A binder for this site must satisfy mixed chemistry: exposed backbone that needs hydrogen-bond partners, greasy side chains that need cover, and charges that water already solvates well. The target is a probable chemoreceptor glutamine deamidase, CheD, from Halobacteria, and the binder is a 63-residue helical miniprotein.

Target sequence: MMTAERHFLADDVPDRVRVGVADLAVATGETRVTTSGLGSCVGVAVADPESGVAGLAHVMLPDATGDDRGKPAKSVEAGVERLLAELEAAGGDPERAEAKLAGGSKMFDFSGVSEGVGERNVERTRTALGERDVPIVAEDVGGDYGRSVELIPETWTLTVTSTHKGAEEL

Starting binder: MEIRINAKDRFIGYYILSMLLDIALEIFEKLGFSPKEYDEKINDLIDLREEFEREIYRRERQR

A model of the two together, with the target as the first chain:
Amino acid sequence: MMTAERHFLADDVPDRVRVGVADLAVATGETRVTTSGLGSCVGVAVADPESGVAGLAHVMLPDATGDDRGKPAKSVEAGVERLLAELEAAGGDPERAEAKLAGGSKMFDFSGVSEGVGERNVERTRTALGERDVPIVAEDVGGDYGRSVELIPETWTLTVTSTHKGAEEL
Amino acid sequence: MEIRINAKDRFIGYYILSMLLDIALEIFEKLGFSPKEYDEKINDLIDLREEFEREIYRRERQR
């Protein structure tokens, strides 16, 4: 079993890996990879279903803002690039990779900006994945509510839980 | 008195954290700051969110 760059600090191999904002992790097997509090941020899951390697990034900003020291998914482009690199380092084949997305909501529609940060995050994610020939096979994006996700690499399942809809498997 | 966090309180906490981040980002954009002008503040927001997440997880383990 391989561990992601964000190691678990534990007694045993963890049942769950938590991904914080602007961060990412990859895993295999039945490890549950989770992130919470997706508003305008996007949960980007990628997997090579044949190898069973999968990863999850919590990307935050449409454009790079500066030094992202220690936060590999602070911007969409950097997060997608690093997530796919970590997938490959963990034994996944990037040519077989596919993606599932969740998040990118517009929690505040407070006039003045025609496109919110969430919508821009989703579009930038589509562009970054498309440039790398990674198809998006499922998504639950937009809306005006928060989401959490749980990824199980072995089954390539992404379960999305929202504040208003309950749980849905992508 | 013991302070405990159940699953519903944890979910509400993450919802609030996502709202606070979204509000800050919206305000920065309305004021016309470039991402570079507020990069340090964005990093501070990320750190603050991580601190709250650690506290939520810590209180979970007390159950």

Every structure and binding effect here is computed, and none is measured. Each round mutates the incumbent, the best binder so far, and is judged against it.

## Round 1: Met19

The mutation p.Met19Leu replaces a first-helix residue lying against the target's Met107 and Phe108. Predicted affinity goes up, and this variant becomes the incumbent. Leu19 keeps only the Met107 contact, so added contact does not explain the gain. A less flexible side chain may simply cost less to immobilize.

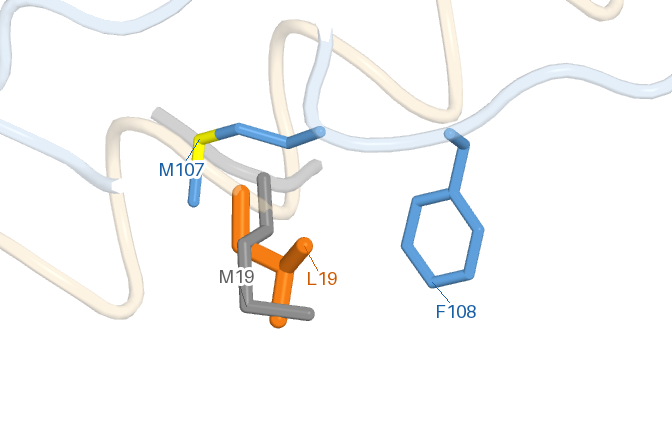
The p.Met19Leu site beside target Met107 and Phe108, with the old side chain gray, the new one orange and target residues blue. These views use one predicted model apiece and draw its polar contacts as dashes; the discussion ignores those that don't recur across predictions.

## Round 2: Leu19

Next, p.Leu19Tyr puts an aromatic ring where leucine meets target Met107. All told, the variant is predicted to bind more weakly and is dropped. Tyr19 reaches target Gly39, Met107 and Gly146, but the binder's Tyr15 loses Met107 and its Phe11 loses target Thr161. The ring may crowd its neighbors.

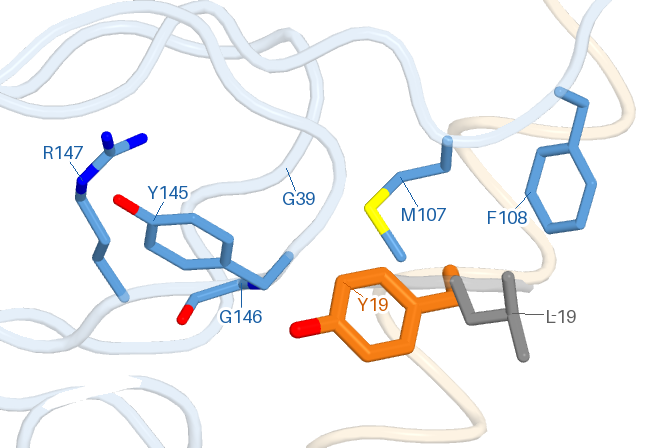
The p.Leu19Tyr site with target Gly39, Met107, Phe108 and Gly146.

## Round 3: Asn43

On the second helix, p.Asn43Ser shortens a residue that touches target Arg69 and hydrogen-bonds to target Lys74. According to the prediction, the binder becomes worse at holding the target, so asparagine stays. Ser43 only grazes both residues, probably lacking the reach to keep that bond.

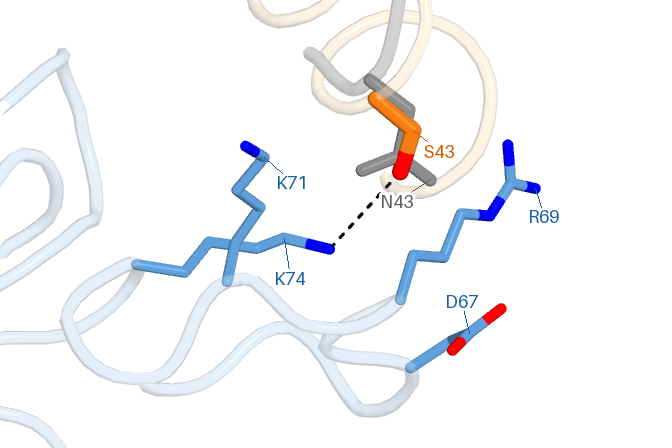
The p.Asn43Ser site with target Asp67, Arg69, Lys71 and Lys74.

## Round 4: Asn43 again

With p.Asn43Gly, the side chain that meets target Arg69 and Lys74 disappears altogether. Predicted affinity falls sharply, and the mutation is discarded. No reliable bound arrangement emerges. Glycine cannot replace the side-chain hydrogen bond and probably also loosens the helix.

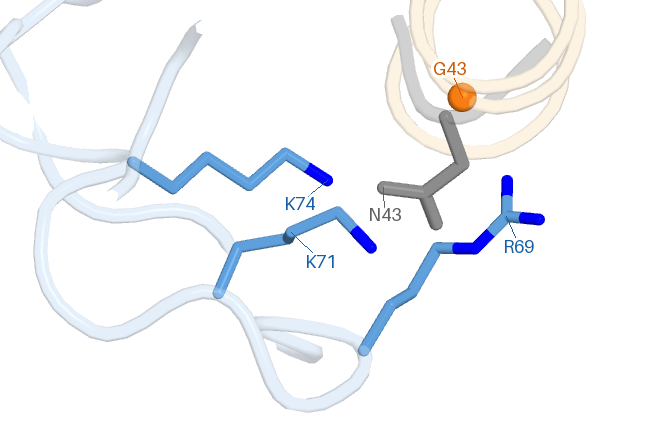
The p.Asn43Gly site with target Arg69, Lys71 and Lys74.

## Round 5: Asp39

The mutation p.Asp39Gln neutralizes and lengthens a residue that hydrogen-bonds to target Thr65 and the Gly66 backbone and forms a salt bridge with target Lys74, close to target Asp67. Overall, the variant is expected to bind far more weakly, and aspartate stays. The complex cannot be modelled with confidence. Losing the salt bridge and loop fit likely outweighs any relief from repulsion by Asp67.

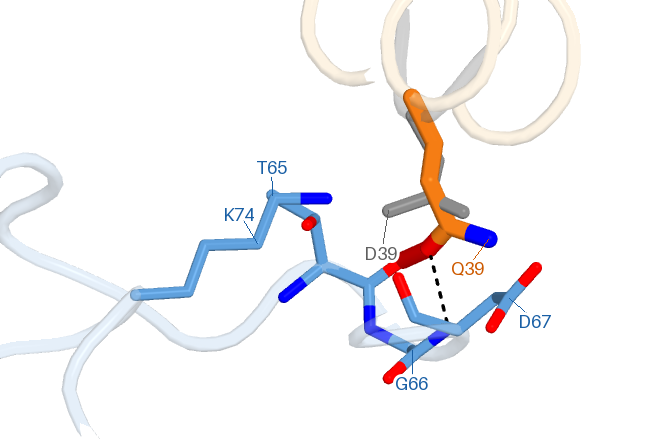
The p.Asp39Gln site with target Thr65, Gly66, Asp67 and Lys74.

## Round 6: Phe11, Tyr14 and Leu25

The combination p.Phe11Leu + p.Tyr14Phe + p.Leu25Asp alters residues touching target Thr161, Ser36 and Leu61, respectively. The prediction makes this binder much worse at holding the target, so none is kept. Its placement is too uncertain to read contacts from. Putting a charge against nonpolar Leu61 is a plausible cause, though the mutations are not separated here.

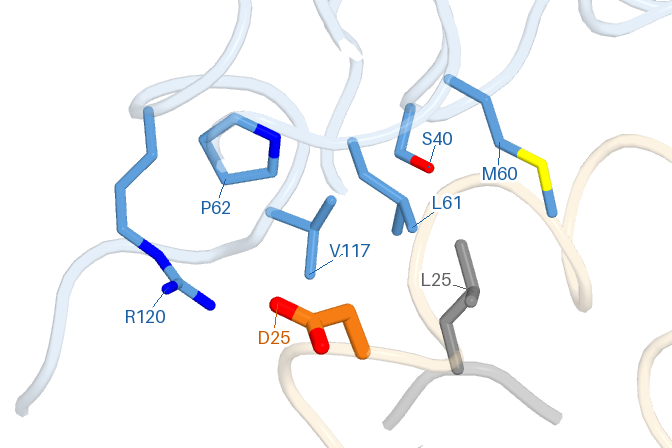
The p.Leu25Asp site, with the variant laid onto the earlier design's pose, near target Met60, Leu61, Val117 and Arg120.

## Round 7: Arg49

The charge reversal p.Arg49Glu changes a residue that rests on target Val21 and Gly37 and hydrogen-bonds to the target backbone at Ser36 and Gly37. Predicted affinity goes down, and arginine is retained. Glu49 finds no lasting partner, probably because a carboxylate cannot donate hydrogen bonds to backbone carbonyls as arginine can.

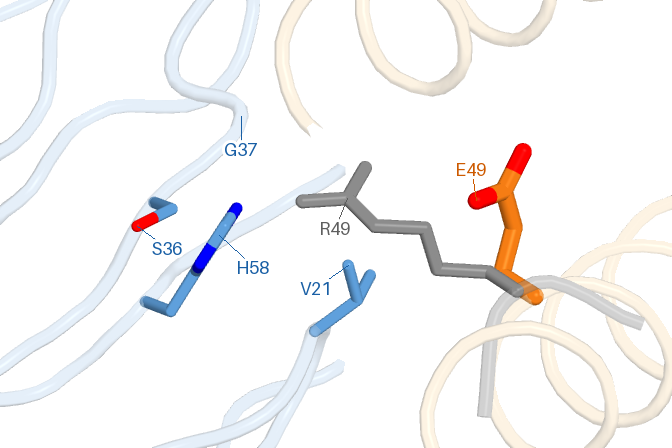
The p.Arg49Glu site with target Val21, Ser36, Gly37 and His58.

## Round 8: Glu50

The opposite reversal, p.Glu50Arg, replaces a residue that only brushes target Val21 and Lys71 in the incumbent. All told, this variant is predicted to bind far more strongly and becomes the incumbent. Arg50 hydrogen-bonds to the target backbone at Val21, Ala22 and Gly70. Its long, donor-rich side chain seems to tie a strand and a loop to the binder. A nearby lysine need not call for an acid.

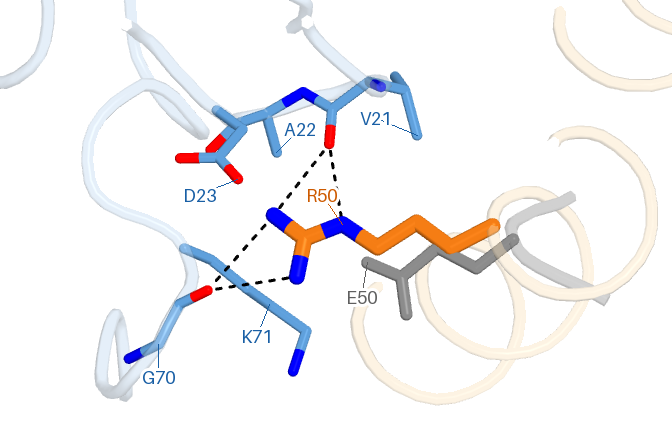
The p.Glu50Arg site with target Val21, Ala22, Gly70 and Lys71.

## Round 9: Tyr15

The mutation p.Tyr15Asn swaps a ring resting on target Met107 for a small amide. According to the prediction, the binder holds the target about as well as before, and the incumbent stands. Asn15 merely skims target Met107, Gly146, Arg147 and Thr163, suggesting that the ring contributes little.

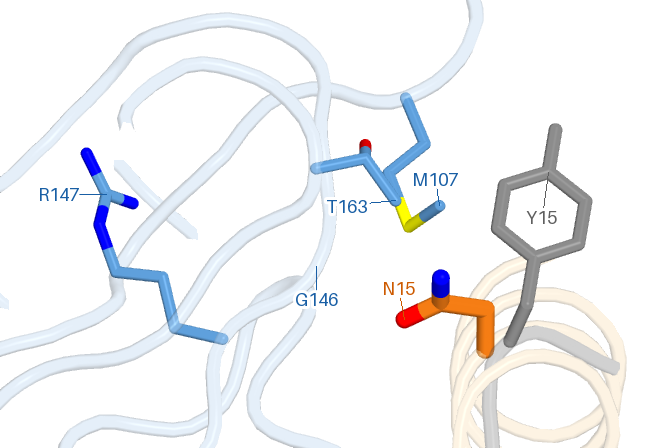
The p.Tyr15Asn site with target Met107, Gly146, Arg147 and Thr163.

## Round 10: Leu21, Phe33 and Tyr57

In p.Leu21Ile + p.Phe33Leu + p.Tyr57Asp, the outgoing Leu21 touches target Met60, Phe33 sits in the binder's loop without a stable target partner, and Tyr57 leans on target Arg18. Predicted affinity rises, and the whole set enters the incumbent. Ile21 keeps Met60, Leu33 remains unengaged, and Asp57 adds a salt bridge to Arg18. That pairing could explain the gain, but no variant isolates it.

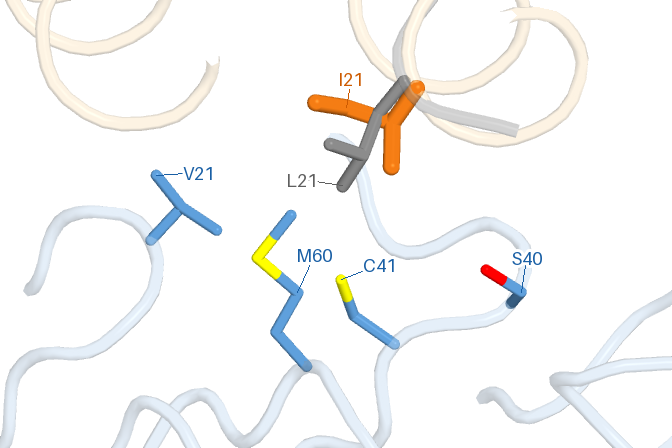
The p.Leu21Ile site with target Val21, Ser40, Cys41 and Met60.

## Round 11: Asp39, Glu60 and Arg61

The set p.Asp39Ser + p.Glu60Trp + p.Arg61Trp replaces three charged residues. Asp39 grips the target's Thr65–Asp67 loop and Lys74, Glu60 pairs with target Arg18, and Arg61 lies near that same positive charge. Taken together, the variant is expected to bind more weakly and is set aside. Ser39 hydrogen-bonds to Thr65 and Lys74 but loses the backbone bonds, and neither tryptophan settles on the target. The lost salt bridges may matter, though blame cannot be apportioned.

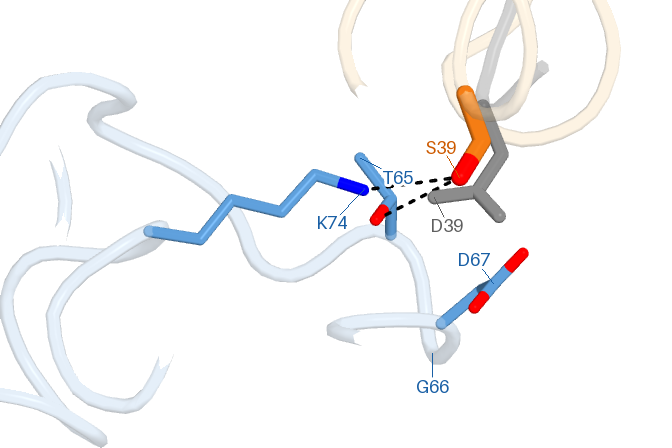
The p.Asp39Ser site with target Thr65, Gly66, Asp67 and Lys74.

## Round 12: Tyr15

With p.Tyr15Val, a small nonpolar side chain replaces the ring against target Met107. The prediction leaves the binder essentially no better or worse at holding the target, so tyrosine stays. Val15 hardly reaches Met107. As with asparagine, that contact appears dispensable.

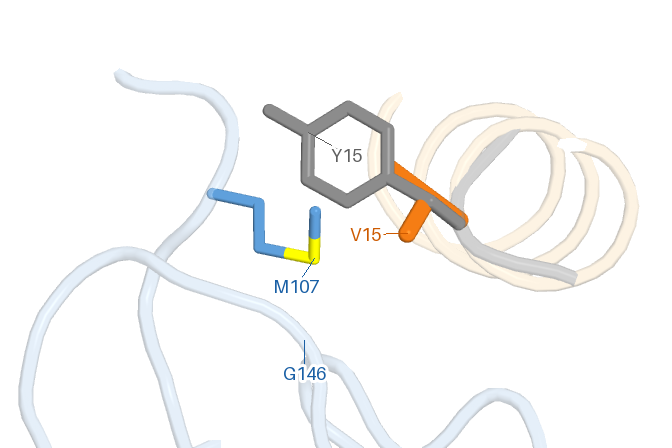
The p.Tyr15Val site with target Met107 and Gly146.

## Round 13: Glu53

The mutation p.Glu53Asp shortens an acid that lies over target Gly20 and hydrogen-bonds to the target's Val21 backbone. Predicted affinity drops, and glutamate is kept. Asp53 makes only glancing contact with either residue. Since the charge is unchanged, reach is the likely issue.

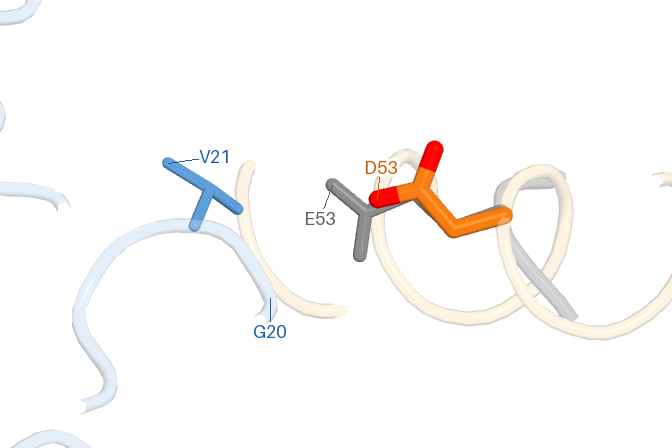
The p.Glu53Asp site with target Gly20 and Val21.

## Round 14: Phe11

Now p.Phe11Leu is tried alone, at a residue touching target Thr163. All told, the variant is predicted to bind about the same and is not adopted. Leu11 preserves the contact, so a ring seems unnecessary. This hints that the other mutations drove the loss in round 6, although the incumbent has since changed.

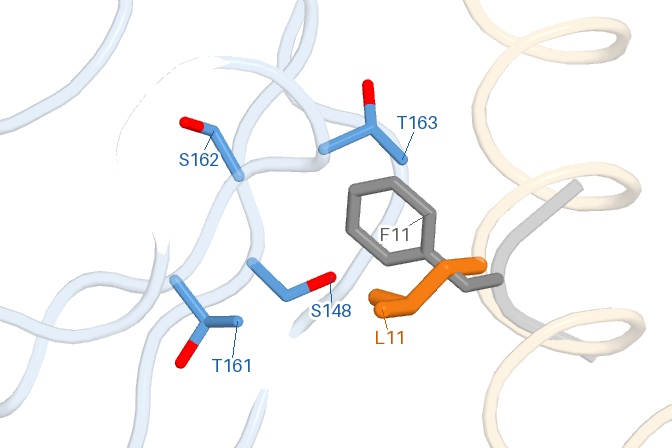
The p.Phe11Leu site with target Ser148, Thr161, Ser162 and Thr163.

## Round 15: Asn43, Asp47 and Arg49

The combination p.Asn43Ser + p.Asp47Ile + p.Arg49His changes residues that bond, respectively, to target Lys74, target Lys71 and the target backbone at Ser36 and Gly37. According to the prediction, the binder's hold weakens, and the incumbent remains. Ser43 bonds to Lys71 instead, Ile47 loses the salt bridge, and His49 keeps the Gly37 bond but not the Ser36 one. Each loss could contribute.

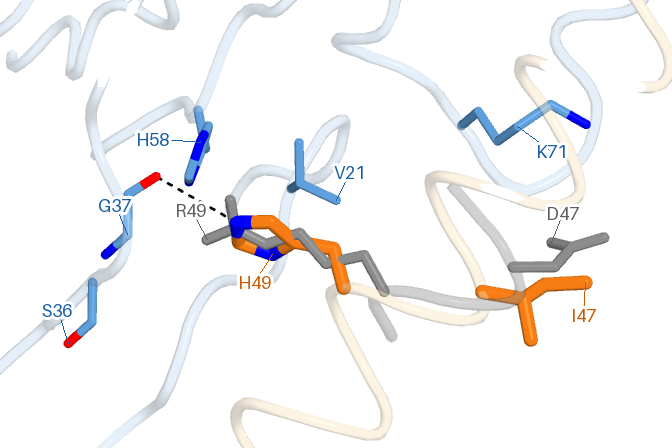
The p.Arg49His + p.Asp47Ile sites with target Val21, Ser36, Gly37 and Lys71.

## Round 16: Tyr15

The mutation p.Tyr15Asn returns on the updated incumbent, where tyrosine still contacts target Met107. Predicted affinity is roughly flat, and tyrosine remains. Asn15 lightly brushes target Met107 and Gly146, again suggesting a tolerant position.

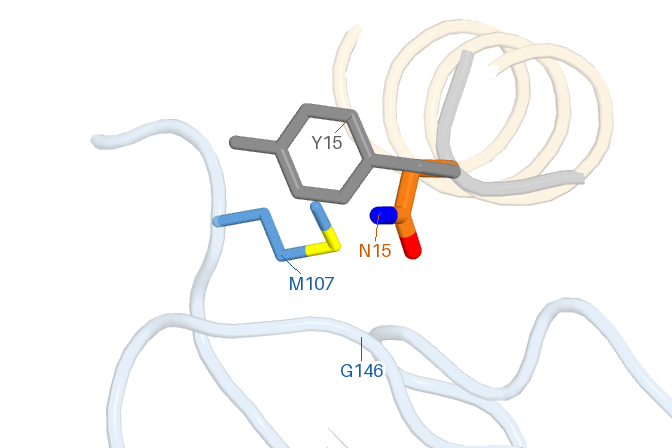
The p.Tyr15Asn site with target Met107 and Gly146.

## What this target wants

The best design carries p.Met19Leu + p.Leu21Ile + p.Phe33Leu + p.Glu50Arg + p.Tyr57Asp. It has a confidently modelled interface and is predicted to bind far more strongly than the start.

Final binder: MEIRINAKDRFIGYYILSLLIDIALEIFEKLGLSPKEYDEKINDLIDLRREFEREIDRRERQR

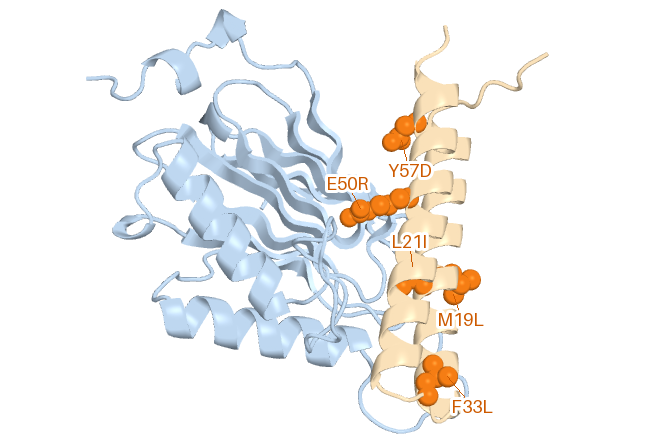
The whole final complex, with the target pale blue, the binder pale orange and side chains that differ from the start as orange spheres.

The predictions favor a second helix whose polar side chains reach the target's backbone: arginines at binder positions 49 and 50 as donors, and glutamate at 53 as an acceptor. They also favor the binder's Asp39 and Asn43 around target Lys74. Acids at 47, 57 and 60 complement target Lys71 and Arg18, although their separate worth is untested.

On the first helix, leucine is preferred at 19, beside target Met107. The binder's Ile21 and Leu25 cover target Met60 and Leu61, while its Asp22 bonds to target Ser40 and is never varied. Positions 11 and 15 tolerate smaller residues.

The predictions argue against tyrosine at 19, shorter side chains at 43 or 53, neutralizing 39, an acid at 49 and, less certainly, a charge at 25.